# Substitutions in a minibinder against MntR

The target is the transcriptional regulator MntR.

Target sequence: MKEASNSPADETSGADARAEGFRQTRHNRRSELAEDYVELIAELIASRGEARQVEIAQRLGVAQPTVAKMLKRLAAEGLILQQPYRGIFLTEEGKSLAEMSRERHQVVESFLLALGISAETAQVDSEGIEHHVSQETLDAFREFLRKNS

Starting binder sequence: GPEEYRRYARALYEILGVEDLGDLRRWLRFQLGMSDEEVDDFLRDEDAFSAFFRGLIDEDDEDFFRRR

The predicted pose of the binder on its target:
């Protein structure tokens, strides 16, 4: 049987592995940013009745041209609907992504609160953690919260 | 002004869906929340106008991580 071409301790492929790691990190961050956008859009629609570009930029701390380009990308990906003179709306896929992201955020934040972390710190830290938590870990958090409620 | 608008007209259409200067005024008011006076000031300020809309045509690509 021919062994796979995987070579242990291949130092020359270390540069290639690092390059792939950087590409994967950029891809993951793009996905994380899309989740943050749709979650924020859902929040603005729920609290204010509509989402507008100025509010998105203000909440994310991002320049207006950057938000405009991201919104066009999200529309091309089928996550939002937008027109120049109307509020931004979520498609069904965008709503689903926003709900998933929001639920993940709430589970992580609730776990941190249950550990005794302050509400303000838990909110900030959950934003930093939620995109890097596996489903197994989230399930463990949910079970902990259920047993200790 | 009109000359600055024409310079960026393609990007304004492709990114924002804006088809003319009147559309741009409405977009600025609706999406950015500007008053009529703020719109007039922005359109008169060639440096502000160019800085904002140059960001729409930046050749760095469509990577939304460009601001880190």
């Amino acid at each position: 049987m021919k062994e796979a071409s995987n070579s242990p301790a291949d130092e020359t492929s270390g540069a290639d592995a690092r390059a792939e790691g950087f590409r994967q990190t950029r891809h993951n961050r793009r996905s994380e940013l899309a989740e943050d956008y749709v979650e924020l859009i859902a929040e603005l629609i729920a609290s204010r009745g509509e989402a507008r570009q100025v509010e998105i930029a203000q909440r994310l701390g991002v320049a207006q041209p950057t938000v405009a380009k991201m919104l066009k990308r999200l529309a091309a990906e089928g996550l939002i609907l937008q027109q120049p003179y109307r509020g931004i709306f979520l498609t069904e896929e965008g709503k689903s992504l926003a709900e998933m992201s929001r639920e993940r955020h709430q589970v992580v934040e609730s776990f941190l609160l249950a550990l005794g972390i302050s509400a303000e710190t838990a909110q900030v830290d959950s934003e930093g953690i939620e995109h890097h938590v596996s489903q197994e870990t989230l399930d463990a958090f949910r079970e902990f919260l259920r047993k200790n409620s | 002004g009109p000359e600055e608008y024409r310079r960026y007209a393609r990007a304004l259409y492709e990114i924002l869906g804006v088809e003319d200067l009147g559309d741009l005024r409405r977009w600025l008011r609706f999406q950015l929340g500007m008053s009529d006076e703020e719109v007039d000031d922005f359109l008169r300020d060639e440096d502000a106008f160019s800085a904002f809309f140059r960001g729409l045509i930046d050749e760095d690509d469509e990577d939304f991580f460009r601001r880190r």

All structures here are computer models, and every effect on binding is predicted from them rather than measured.

Design 1. The binder takes E14K, L56F and F64Y, and the modelled interaction gets much weaker. In the starting design, the backbone of E14 (helix 1) hydrogen-bonds to target K72, L56 (helix 4) rests on target P65, and F64 (helix 5) lies against target L33, M70 and R73. The variant cannot be placed reliably, and no single substitution can be blamed. The starting design remains the running best.

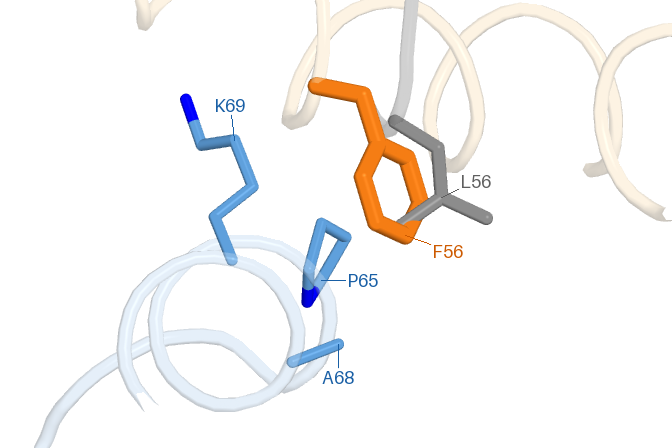
L56F near target P65, A68 and K69, with the old side chain gray, the new one orange and target residues blue. In every panel, a dashed line is a polar contact in that particular model; the description keeps to bonds found in a majority of the models.

Design 2. With I15G and G17S, predicted affinity falls sharply. I15 in helix 1 covers target A68, K69 and K72, while loop residue G17 only grazes target P84. Glycine removes a hydrophobic side chain and favors helices poorly, and serine restricts a flexible loop position. Either could explain why no dependable binding mode emerges.

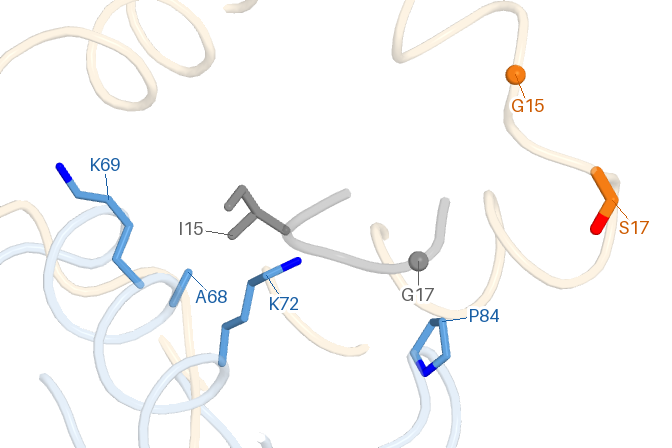
I15G and G17S, overlaid on the earlier pose, with target A68, K69, K72 and P84.

Design 3. D23Q leaves predicted binding essentially unchanged. At this helix 2 position, both aspartate and glutamine hydrogen-bond to target Y85 and lie against it, so the negative charge appears dispensable. The running best keeps D23.

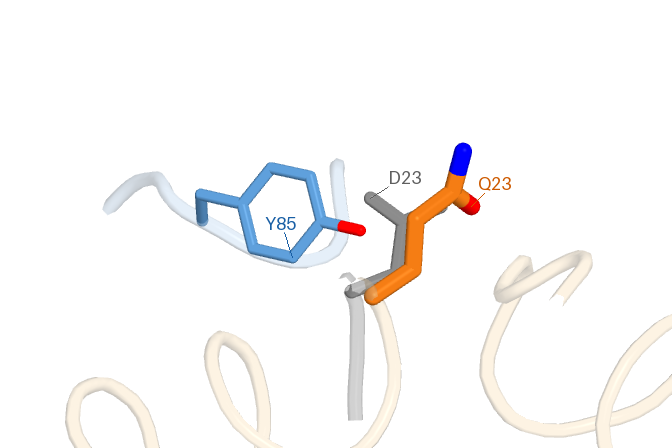
D23Q beside target Y85.

Design 4. The combination E14I, R26L and F30V is computed to be highly unfavorable. E14 bonds to target K72 through its backbone. In helix 2, R26 leans on target Y85, and F30 contacts target R52, Y85, R86 and G87, with a backbone hydrogen bond to R52. Valine probably cannot cover the same surface as that ring, but the variant's placement is uncertain and the three effects are inseparable.

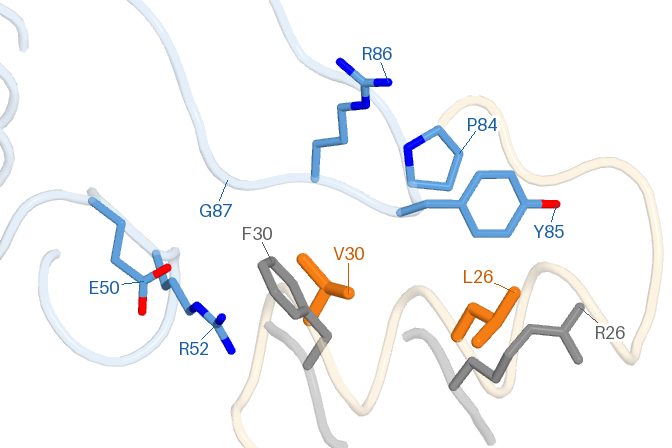
F30V and R26L with target E50, R52 and P84 through G87.

Design 5. L16M comes out far behind in the prediction, with no trustworthy complex. Leucine 16, in helix 1, only brushes target A68 and P84, which hardly explains so large a loss. Its branched shape may help hold the binder's own helices together.

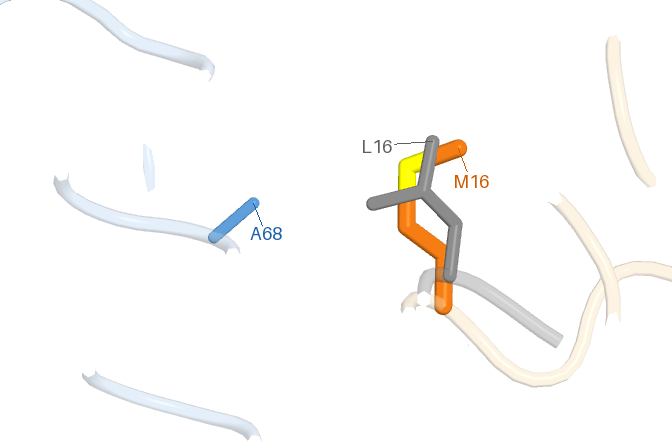
L16M near target A68.

Design 6. Predicted affinity rises with R68E. This is the binder's last residue, in its tail, and neither arginine nor glutamate holds a lasting contact with the target here. The contacts therefore leave the gain unexplained. R68E enters the running best.

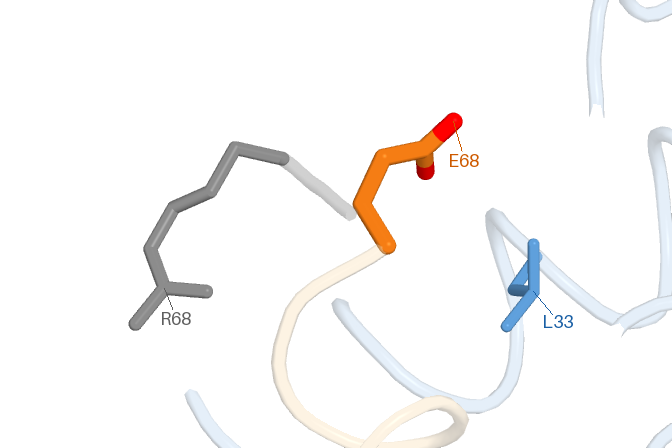
R68E near target L33, with the old binder overlaid on the new pose.

Design 7. Together, D23Q and E38D are predicted to impair binding. Q23 still lies against target Y85 but lacks the hydrogen bond that D23 made. Position 38, in helix 3, stays clear of the target with either acid. Since D23Q alone was neutral earlier, the weaker helix preference of aspartate 38 may contribute, although this is not isolated.

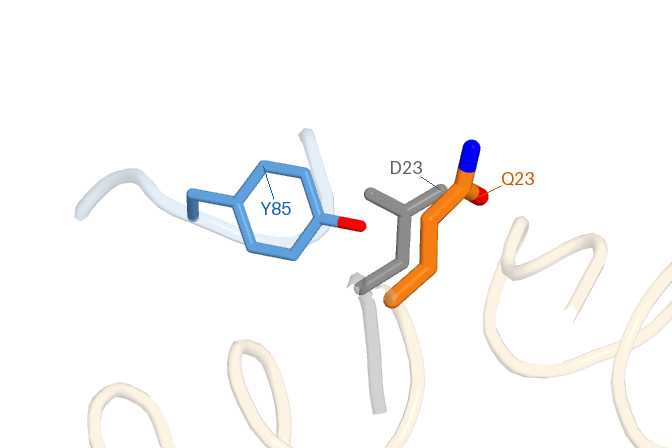
D23Q next to target Y85.

Design 8. Q31H makes the modelled interaction much weaker. From helix 2, the glutamine side chain hydrogen-bonds to the backbone of target Q53, P84 and R86, while its own backbone bonds to that of target V54. A flexible amide can donate and accept hydrogen bonds at once. Histidine's rigid ring probably cannot match this geometry, and the variant finds no convincing fit.

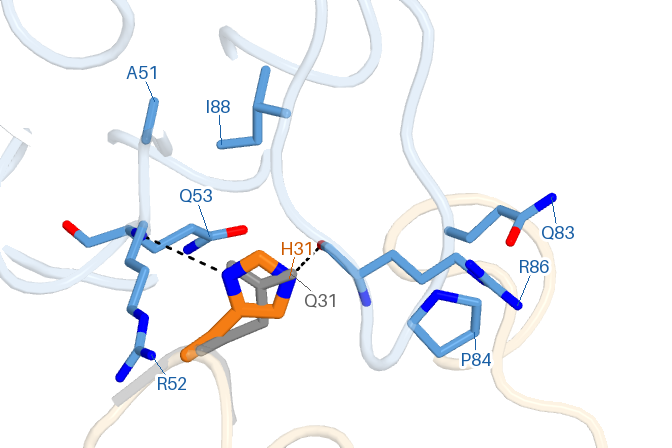
Q31H among target R52, Q53, Q83, P84, R86 and I88.

Design 9. E14K paired with D58T falls far behind in the prediction, leaving the binder's position unresolved. E14 has its backbone bond to target K72, and loop residue D58 sits at the edge of contact with target K69. Both substitutions remove negative charge near target lysines, which plausibly costs attraction, but their shares are unknown.

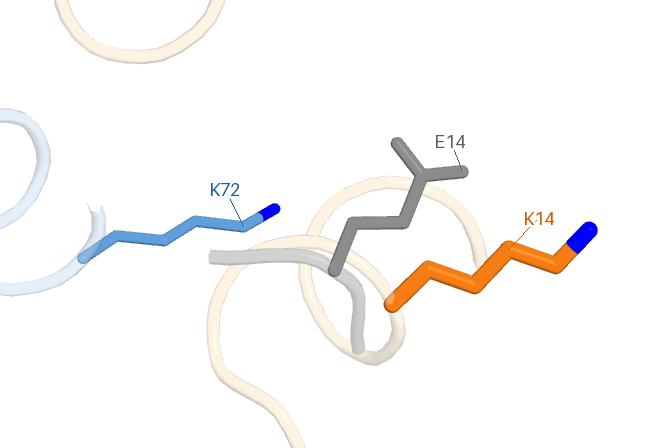
E14K beside target K72.

Design 10. For V18R, predicted affinity drops steeply. V18, in the loop after helix 1, makes only glancing contact with target Y85. A long, charged arginine may crowd this spot or disturb the loop, though the modelled complex is too uncertain to show either.

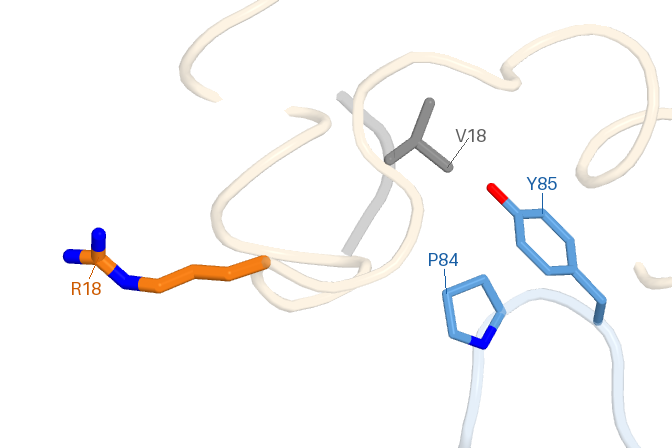
V18R, overlaid on the earlier pose, with target P84 and Y85.

Design 11. Q31W and F65W are predicted to impair binding severely, and no reliable arrangement is found. Q31 supplies the hydrogen-bond network to the target backbone, and F65 in helix 5 rests on target R30 and L33. Tryptophan is bulkier than either. Losing the amide at 31 would fit the result for histidine, although F65W may also contribute.

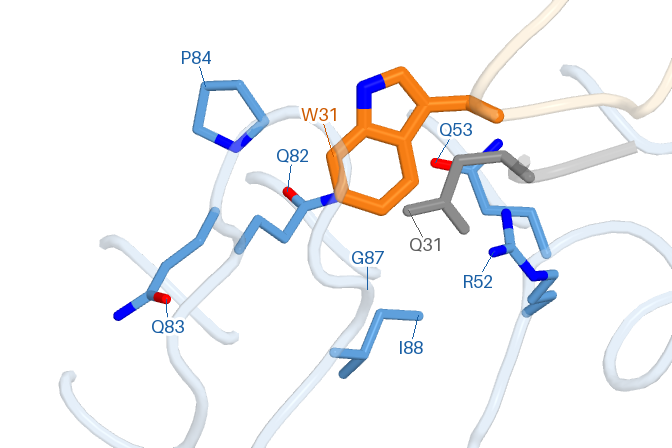
Q31W among target R52, Q53, Q82, Q83, P84, G87 and I88.

Design 12. With G1P, D23Q and F64R, the modelled interaction gets stronger. The N-terminal residue stays off the target before and after. Q23 now hydrogen-bonds to target Y85 through its backbone, replacing the side-chain bond and packing of D23, and binder V18 settles against Y85. F64 had rested on target M70, whereas R64 has no persistent partner, so that aromatic contact is evidently expendable. No one substitution can take the credit, and all three join the running best.

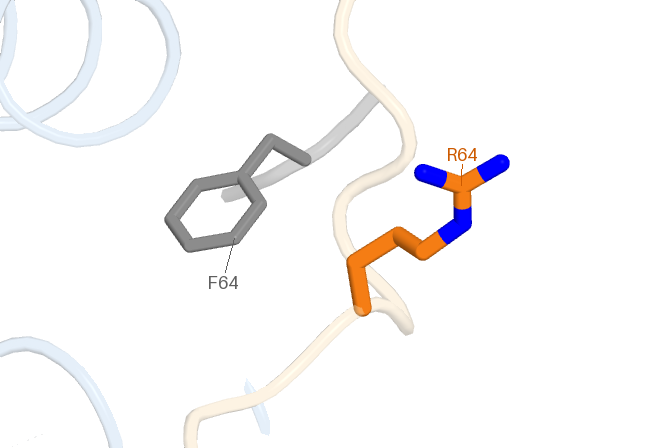
F64R, with the old binder overlaid on the new pose and no target residue close enough to draw.

Design 13. The set L56I, R66M and E68L is computed to be very unfavorable. L56 sits on target P65, tail residue R66 lies against target L60 and V62, and E68 has no regular contact. Isoleucine branches closer to the backbone than leucine, and the other two substitutions make the tail more hydrophobic. Without a credible pose, these possible causes cannot be separated.

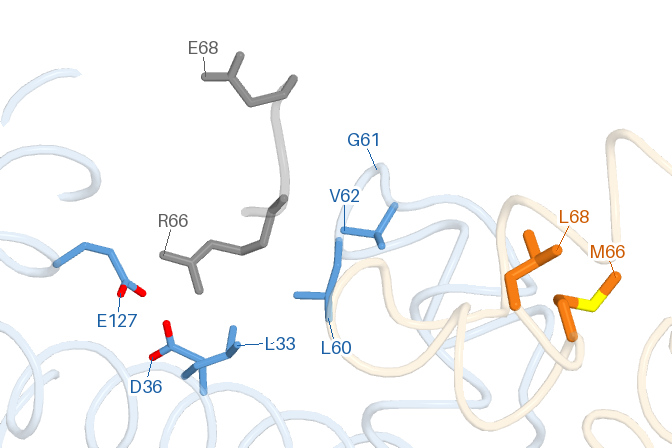
R66M and E68L, overlaid on the earlier pose, with target L33, D36, L60, V62 and E127.

Design 14. D58A lowers predicted affinity greatly. The backbone hydrogen bond from this loop position to target K69 survives. Elsewhere, binder V18 loses its packing on target Y85, and Q23 bonds to Y85 through its side chain instead of its backbone. These shifts scarcely account for the size of the loss. Aspartate may attract K69 or shape the loop, either of which would also fit design 9.

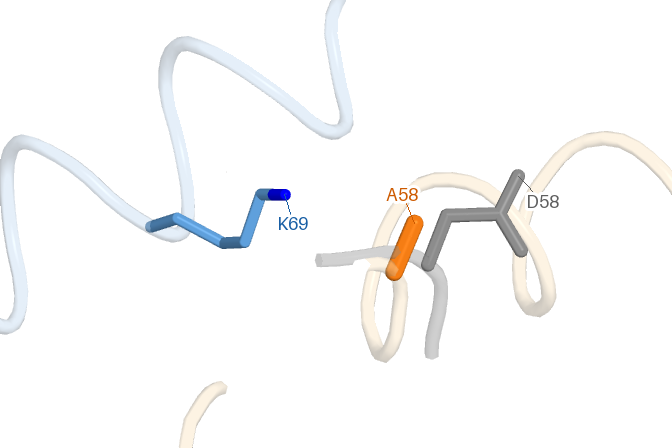
D58A beside target K69.

Design 15. F53M with E68R comes out ahead in the prediction. Position 53, in helix 4, has no sustained target contact with either side chain. The restored R68 forms a salt bridge with target E127, while binder V18 loses its packing on target Y85. The bridge plausibly helps, but R68 made none in the starting design, and replacing it was favorable in design 6. Its value thus seems to depend on the surrounding sequence, and F53M may matter too. Both substitutions are carried forward.

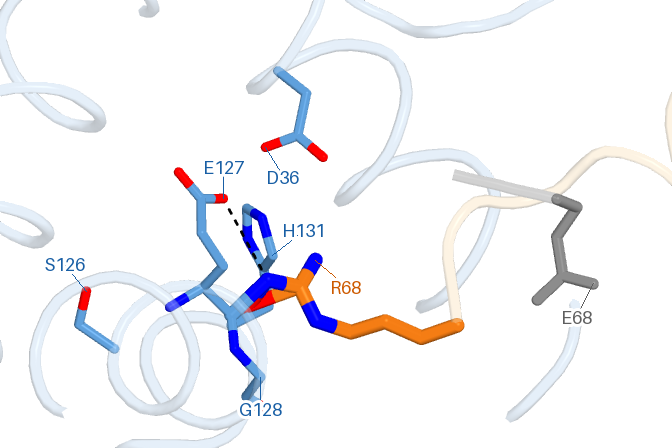
E68R with target D36, S126, E127, G128 and H131, the old binder overlaid on the new pose.

Design 16. Predicted affinity falls with L16A and E62T. A16 still skims target P84 but no longer reaches target A68. In helix 5, E62 loses its salt bridge with target R73, and T62 instead hydrogen-bonds to R73 and touches target K69. Contacts shift elsewhere too: binder I15 gains packing on target K72, while binder W27 leaves target Q53. The lost charge pair or the smaller side chain at 16 could each be responsible.

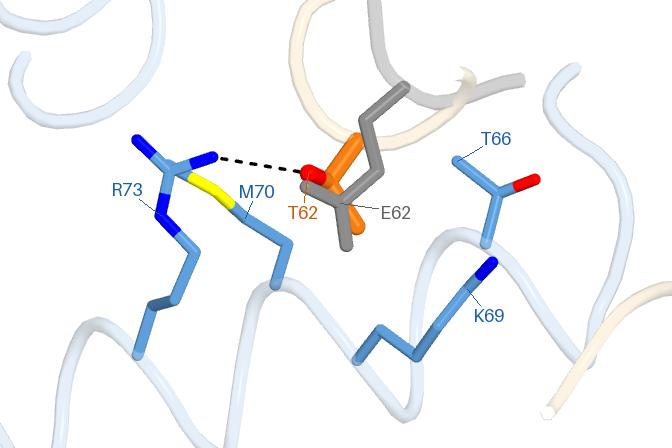
E62T with target T66, K69, M70 and R73.

Design 17. F30R is predicted to impair binding. The arginine gains a salt bridge with target E50, bonds to the backbone of target Y85, and still lies against Y85 and R86. However, it gives up the phenylalanine's contacts with target R52 and G87 and brings positive charge close to R52. Binder R66 also gains a salt bridge, with target D36. The new charge pairs apparently fail to repay the lost packing and added repulsion.

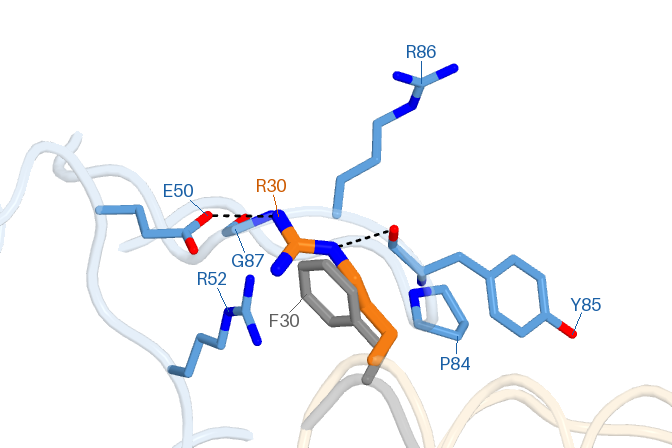
F30R with target E50, R52 and P84 through G87.

Design 18. With L56S, the modelled interaction gets far weaker and the binder has no well-defined placement. Leucine offers a nonpolar surface to the ring of target P65, which small, polar serine cannot supply. The earlier phenylalanine and isoleucine variants also lost, suggesting that shape matters as well, though both carried other substitutions.

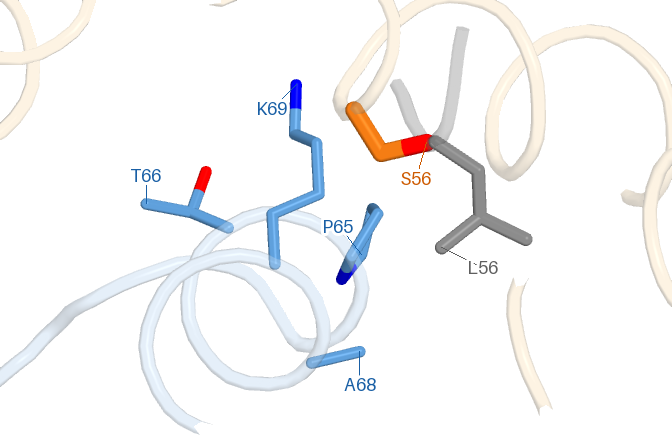
L56S, overlaid on the earlier pose, with target P65, T66, A68 and K69.

Design 19. F65N is computed to be strongly unfavorable. In the running best, F65 rests against target T66. Asparagine removes the aromatic surface and suits a helix less well, and the complex is no longer modelled with confidence. Taken with F65W in design 11, this suggests a preference for a nonpolar ring of phenylalanine's size.

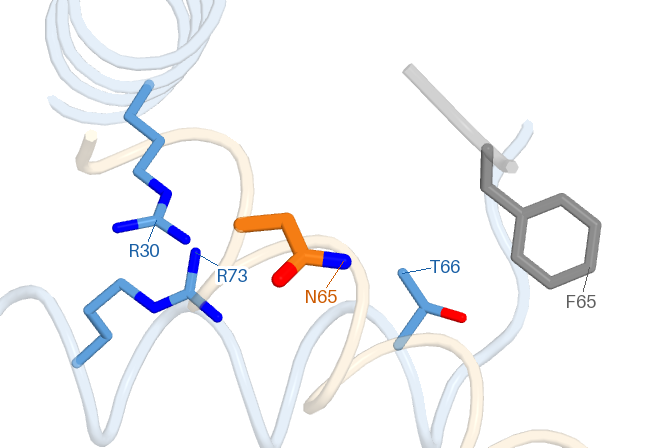
F65N, overlaid on the earlier pose, with target R30, T66 and R73.

The best design overall is design 15, which comes out far ahead of the start in the prediction and has a confidently modelled interface. It carries G1P, D23Q, F53M and F64R, with position 68 back to arginine.

Final binder sequence: PPEEYRRYARALYEILGVEDLGQLRRWLRFQLGMSDEEVDDFLRDEDAFSAFMRGLIDEDDEDRFRRR

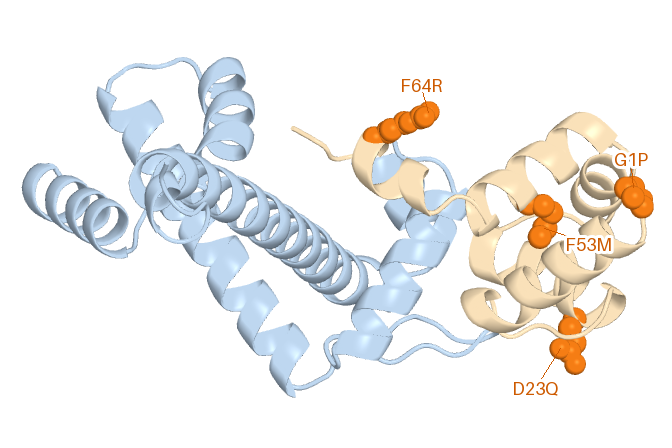
The final complex, with the target pale blue, the binder pale orange and side chains that differ from the start as orange spheres.

Against MntR, the predictions favor a binder whose helix 2 fits the target's R52 to V54 stretch and P84 to G87 loop. Binder position 31 calls for glutamine to bond to the target backbone, and position 30 for an uncharged aromatic ring. R26, W27 and L32 add packing around them, while position 23 accepts aspartate or glutamine.

Along the target helix from Q64 to R73, the predictions favor hydrophobic side chains at binder I15, F52, L56 and F65, with the clearest evidence at the last two. Acids are worth keeping nearby: D58 by target K69 and, less certainly, E14 by K72 and E62 by R73. Binder position 64 need not be aromatic, and R68 can reach target E127 in a suitable sequence.

The predictions argue against rings at binder position 31, positive charge at 18 or 30, and small polar residues at 56 or 65. They also favor leaving L16 in place, even though its contact with the target is slight.